Student: How does a small helical binder grip a site that is mostly loop, with greasy aromatic rings set among acidic side chains?

Tutor: It has to cover the rings while compensating polar groups for the water they lose. That is the problem on our target, a lipocalin-like domain-containing protein from Leeuwenhoekiella. The structures and binding effects here, however believable, are computed rather than measured.

Student: The target sequence is: MLLTSNLNSCADQDLDDSVPAGEYSGTFEVTYPDGTTHDSPVTVTFEAGKTYSATGNEDRYPAGGSGTYTITDNQFKFSDENFWTAEFDWGLILNGNYAYTYKNKQLRLTKGGKDSATYTYTLNAE

The starting minibinder, 64 residues long, is: QFSEELKKSMEAFKIFAEEYKKSESKDEELEDRLFQLMEKLKKRFKKAGLLLEFIIFIYYVFYN

Co-folded model of the target and the binder:
Amino acid sequence: MLLTSNLNSCADQDLDDSVPAGEYSGTFEVTYPDGTTHDSPVTVTFEAGKTYSATGNEDRYPAGGSGTYTITDNQFKFSDENFWTAEFDWGLILNGNYAYTYKNKQLRLTKGGKDSATYTYTLNAE
Amino acid sequence: QFSEELKKSMEAFKIFAEEYKKSESKDEELEDRLFQLMEKLKKRFKKAGLLLEFIIFIYYVFYN
């Protein structure tokens, strides 16, 4: 029964199937409440086992991060497993919950609070 | 005794703890960061079978 054998493939569908695993490259940007902006290249890699690794740079824009992720409740949720010192803005770490869109192989992640910085990753699937 | 990876985690935690102790305004964000690092460090010590050593290390860091 071909329909029953294909059902496992189709029925195994969940929300994170819309953002394929792989390497994504693009731009990180932060805008602080005073209008100061930093932007730089970034690469974020998603593995099939729901792990991630993001590049950081010497100036920490962004700082990077790595660990596990989930996509639930229309959010991209990152759980960083690294240790960080206190002397910088931890919003520069790819960690926590981001609003996201995925369209035309572009993944956009946005985190921002009231009266705080806005952190944006604009990434294109390789 | 301590793996290289665990030593790096301990050093990073010590640096954070110094900044935490010096902070005059221990707001909710700083407390949450401390909690997150404590849990990460505890997990690594426990995985290595060194939970007593974790307790001793935390005592040393905060009560030295």

Tutor: Its first two helices face the target's stretch from Asp80 to Trp90. Every edit is in the binder, and residues numbered 80 or above are the target's.

Student: In the first trial, what does asparagine in place of Leu41 do to binding?

Tutor: It weakens predicted binding. Leu41, on helix 2, rests against the target's Phe83. The variant has no reliable pose, so its contacts are unknown, but a polar amide is probably a poor partner for that ring.

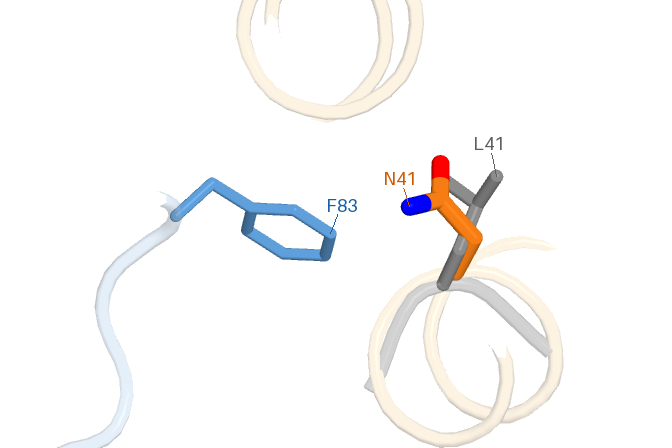
Asparagine in place of Leu41 near Phe83, overlaid on the earlier pose, with the old side chain gray, the new one orange and the target blue. The close-ups each come from a single predicted structure, whose polar contacts are dashed; a bond that most other predictions lack is treated as absent in the text.

Student: Is proline in place of Leu37 a gain, a loss or neutral?

Tutor: A predicted loss. Leu37 touches both Phe83 and Trp90 from helix 2. The variant's placement is uncertain, though proline lacks a backbone NH and could distort the helix.

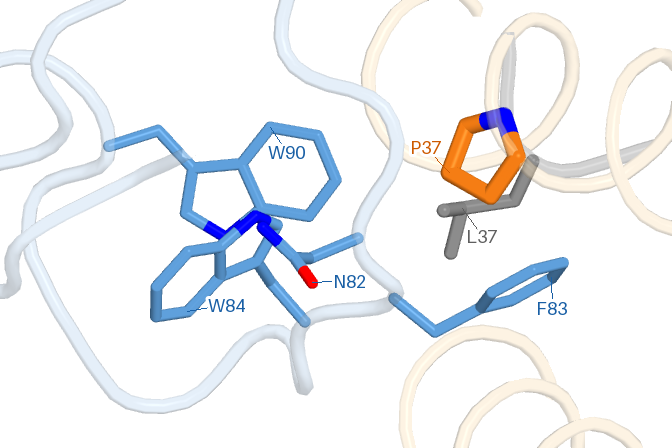
Proline in place of Leu37, overlaid on the earlier pose, with Phe83 and Trp90 among the target residues.

Student: Is leucine in place of Arg33 an upgrade or a downgrade?

Tutor: A predicted downgrade. Arg33, also on helix 2, lies against Trp90. No trustworthy pose emerges with leucine, which may miss arginine's reach or charge.

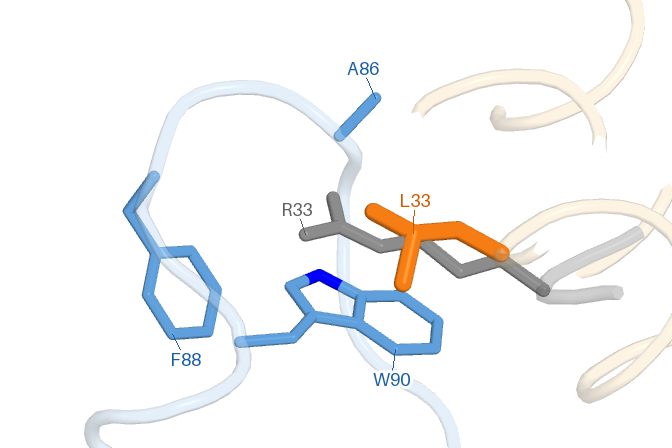
Leucine in place of Arg33, with the target's Ala86, Phe88 and Trp90.

Student: Tell me what valine in place of Leu41 does to affinity.

Tutor: It lowers predicted affinity, again without a dependable pose. Valine is nonpolar but shorter, and less comfortable in a helix. Taken with asparagine, this suggests that covering Phe83 takes leucine's shape as well as its greasiness.

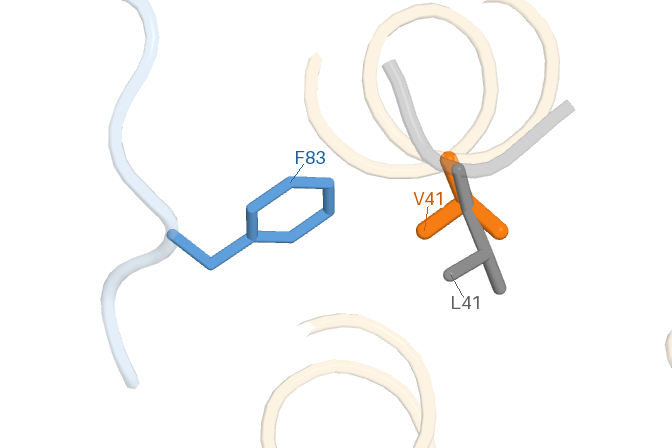
Valine in place of Leu41, with the target's Phe83.

Student: What does glutamine in place of Lys40 do?

Tutor: Modelled binding weakens. From helix 2, Lys40 forms a salt bridge with Asp80, hydrogen-bonds to the backbone of Asp80 and Asn82, and touches Glu81 and Phe83. The variant's pose is unresolved, but neutral glutamine cannot supply that salt bridge.

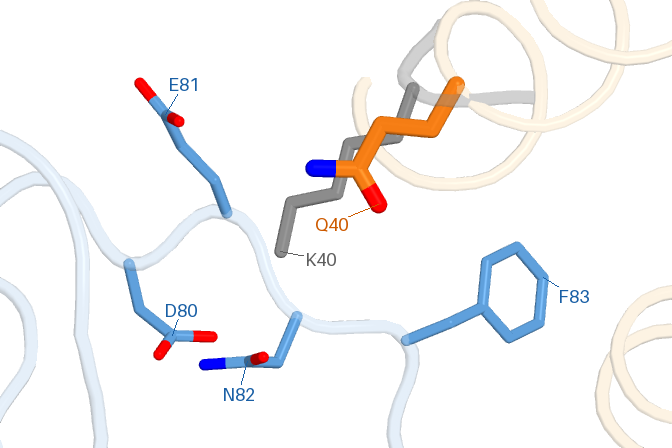
Glutamine in place of Lys40, with the target's Asp80 through Phe83.

Student: How would you label tryptophan in place of Lys40?

Tutor: As a computed loss, with no convincing pose. Tryptophan adds bulk and, like glutamine, removes the charge, so this acidic corner seems to prefer a slender cation.

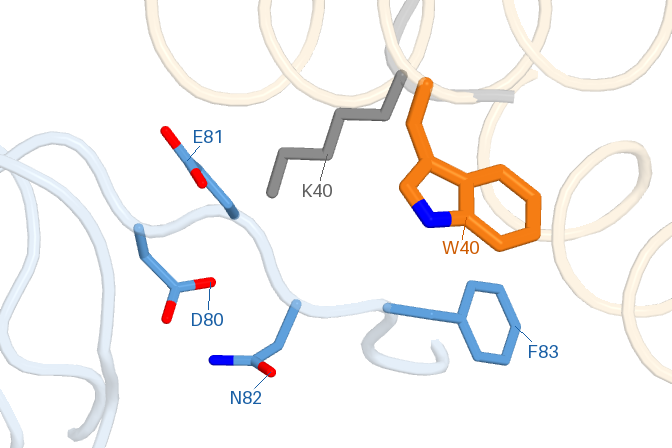
Tryptophan in place of Lys40, with the target's Asp80 through Phe83.

Student: Upgrade or downgrade for tyrosine in place of Leu37?

Tutor: An expected downgrade. Leucine fits against Phe83 and Trp90, where a larger ring with a hydroxyl may be crowded. That is a guess, since the variant cannot be placed with confidence.

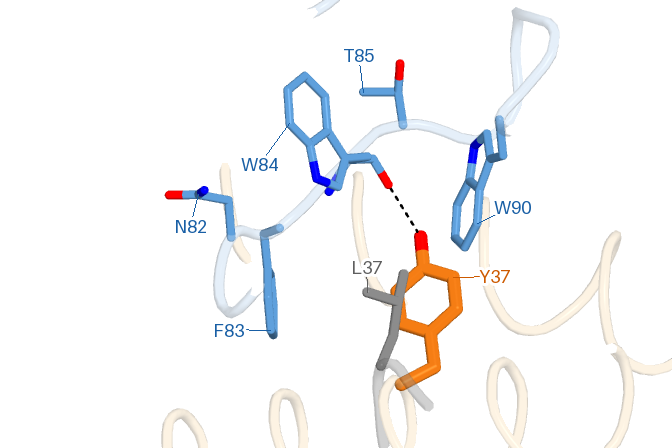
Tyrosine in place of Leu37, with target residues including Phe83 and Trp90.

Student: Tell me how tryptophan in place of Arg44 affects affinity.

Tutor: Predicted affinity falls. Arg44, on helix 2, hydrogen-bonds to Glu81's backbone and leans on Phe83. The new pose is doubtful, but tryptophan probably cannot reproduce both roles. The starting design remains the current lead.

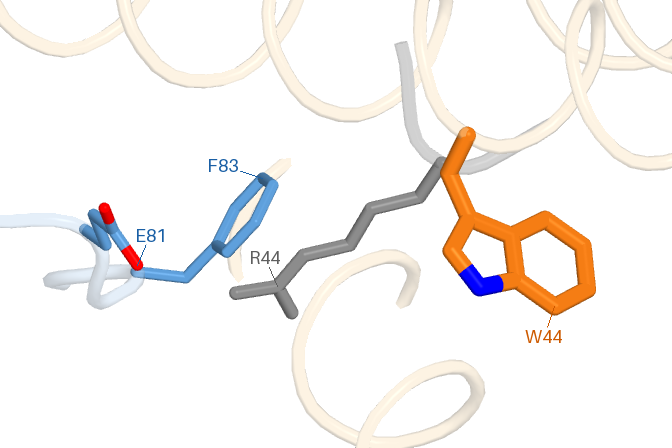
Tryptophan in place of Arg44, overlaid on the earlier pose, with the target's Glu81 and Phe83.

Student: What does lysine in place of Arg33 do to binding?

Tutor: It greatly strengthens predicted binding. Lysine keeps the contact with Trp90 and adds hydrogen bonds to the backbone of Ala86 and Phe88. Its compact ammonium group plausibly fits among those carbonyls better than arginine's broad tip, and leucine has no donor to offer them. Elsewhere, the binder's Ala12 now meets Phe83, Gln36 meets Trp90, and Glu19 meets Thr85, which Ile15 leaves. This becomes the current lead.

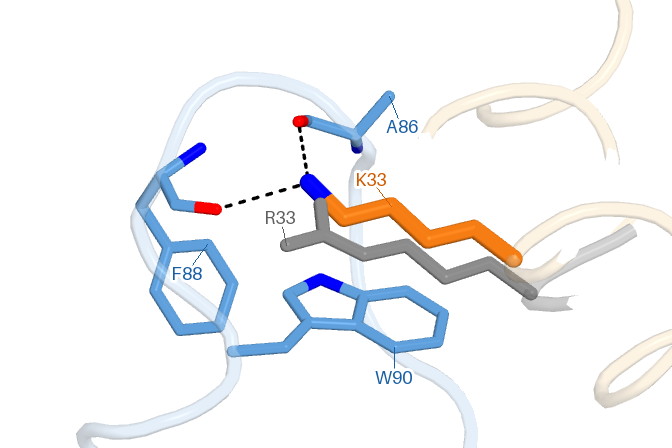
Lysine in place of Arg33, with the target's Ala86, Phe88 and Trp90.

Student: Gain, loss or neutral for glycine in place of Glu24?

Tutor: A large predicted loss. Neither residue steadily touches the target from this binder loop, yet Glu19 loses its packing on Thr85 and Ala86 and its hydrogen bond to Ala86's backbone. Perhaps glycine loosens the loop and unsettles the neighbouring helix.

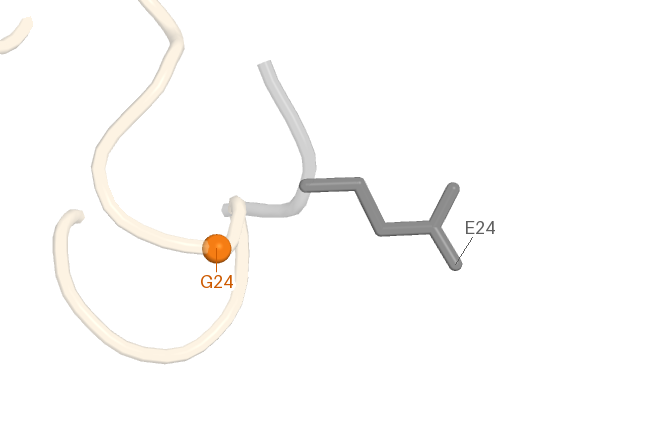
Glycine in place of Glu24, with the old binder overlaid on the new pose and no target residue near enough to draw.

Student: Is valine in place of Phe16 an upgrade or a downgrade?

Tutor: A modelled downgrade. From helix 1, Phe16 spans Thr85, Ala86 and Trp90, while valine reaches only Ala86. Lys33 picks up packing on Ala86, but Glu19 loses its hold on Thr85 and Ala86. The broad ring seems to help seat this whole region.

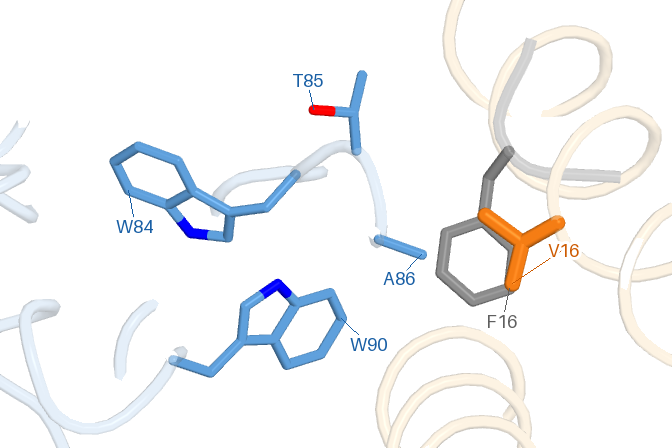
Valine in place of Phe16, with target residues including Thr85, Ala86 and Trp90.

Student: Tell me what tryptophan in place of Phe13 does to affinity.

Tutor: It sharply lowers predicted affinity. In the current lead, Phe13 on helix 1 touches Phe83. Tryptophan makes no lasting target contact, and Glu19 stops packing on Ala86. The larger ring may not fit the same space.

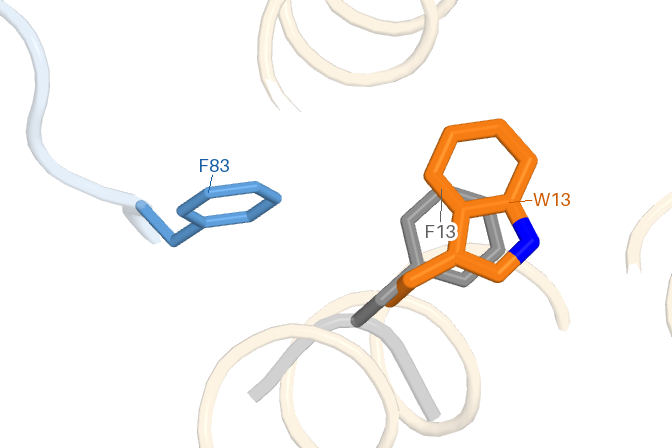
Tryptophan in place of Phe13, with the target's Phe83.

Student: What does glutamate in place of Ser9 do?

Tutor: It greatly weakens computed binding. Both residues touch Phe83 from helix 1, so the contacts don't explain it. Putting a negative charge beside a nonpolar ring on an acidic loop could be the cost.

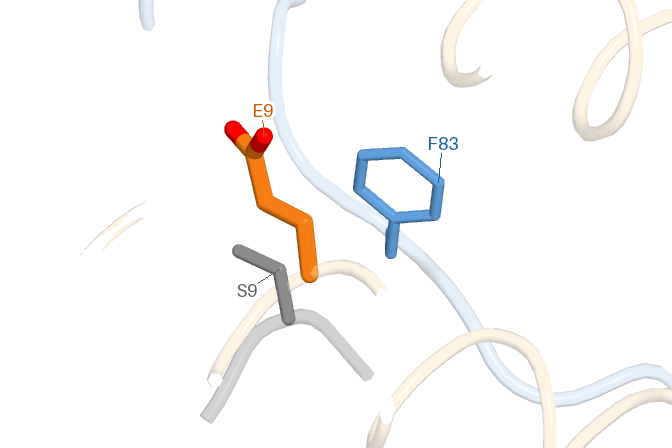
Glutamate in place of Ser9, with the target's Phe83.

Student: Which label fits isoleucine in place of Glu19?

Tutor: A large predicted loss. Glu19, on helix 1, packs against Thr85 and Ala86 and hydrogen-bonds to Ala86's backbone. Isoleucine keeps only the Ala86 packing. Removing a negative charge near the target's Glu87 apparently does not repay what is lost.

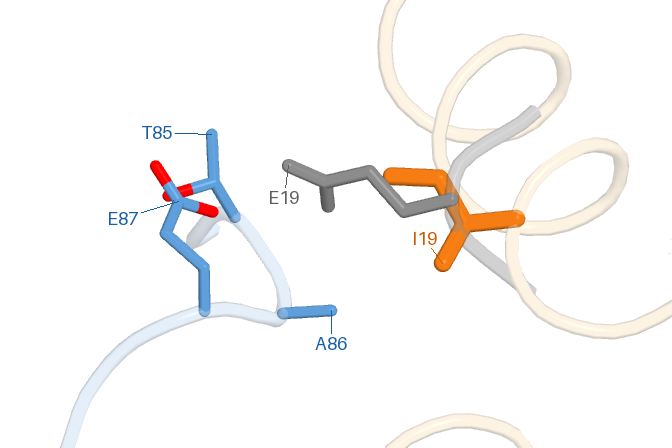
Isoleucine in place of Glu19, with the target's Thr85, Ala86 and Glu87.

Student: Upgrade or downgrade for isoleucine in place of Ala12?

Tutor: A predicted upgrade. Alanine on helix 1 touches just Phe83, whereas isoleucine also reaches Trp84, probably filling spare room with nonpolar surface. Ile15 regains Thr85, and Glu19 now packs on Glu87. This is the new current lead, with Lys33 retained.

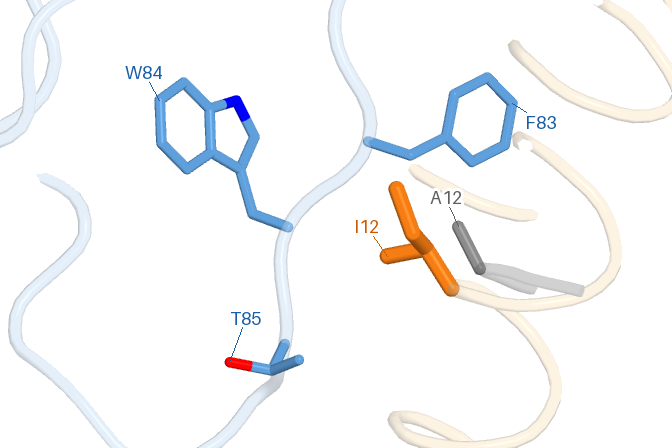
Isoleucine in place of Ala12, with the target's Phe83, Trp84 and Thr85.

Student: Tell me what alanine in place of Glu19 does to affinity.

Tutor: Predicted affinity drops steeply. The hydrogen bond to Ala86 and the packing on Glu87 disappear, alanine only grazes Ala86, and Ile15 slips off Thr85. As with isoleucine, glutamate's reach and hydrogen bond seem worth more than relief from charge repulsion.

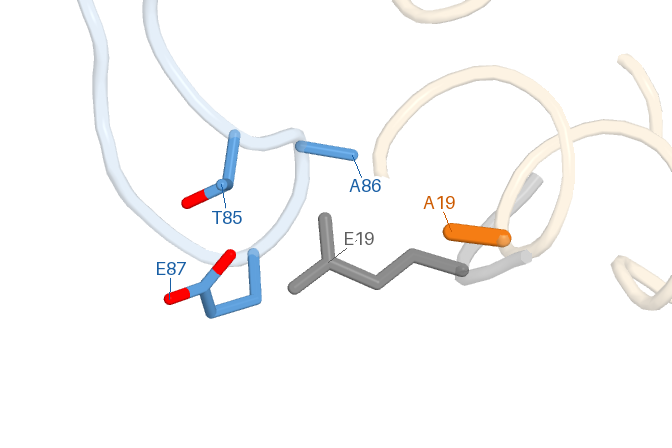
Alanine in place of Glu19, with the target's Thr85, Ala86 and Glu87.

Student: Which design comes out best overall?

Tutor: The one with lysine in place of Arg33 and isoleucine in place of Ala12. It is predicted to bind far better than the start, with a confidently modelled interface.

Its sequence is: QFSEELKKSMEIFKIFAEEYKKSESKDEELEDKLFQLMEKLKKRFKKAGLLLEFIIFIYYVFYN

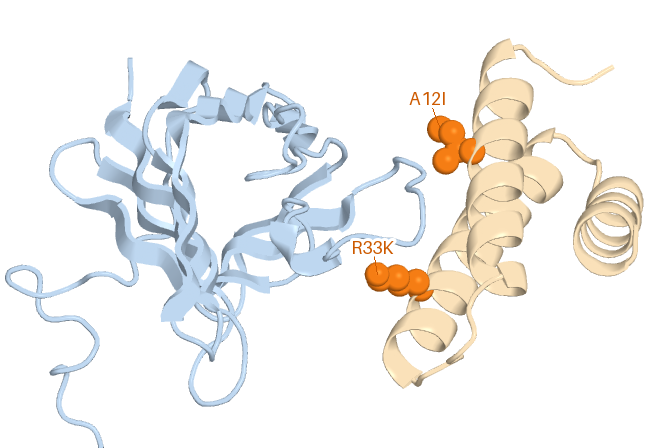
The final complex, with the target pale blue, the binder pale orange and the changed side chains, Ile12 and Lys33, as orange spheres.

Student: So what does this target want from a binder?

Tutor: The predictions favor fitted nonpolar cover for its aromatic rings: Leu37 against Phe83 and Trp90, Leu41 against Phe83, Ile12 reaching Phe83 and Trp84, and Phe16 spanning Thr85, Ala86 and Trp90. Around that core, they favor long polar side chains that bond to the target's backbone: Lys33 to Ala86 and Phe88, Glu19 to Ala86, Arg44 to Glu81, and Lys40 to Asp80 and Asn82, with its salt bridge too.

They argue against trading those polar residues for uncharged ones, shrinking Phe16 or Leu41, and putting larger rings at binder positions 13 or 37. Also avoid glutamate at 9, asparagine at 41, proline at 37 and glycine at 24, a position that seems to matter even without steadily touching the target.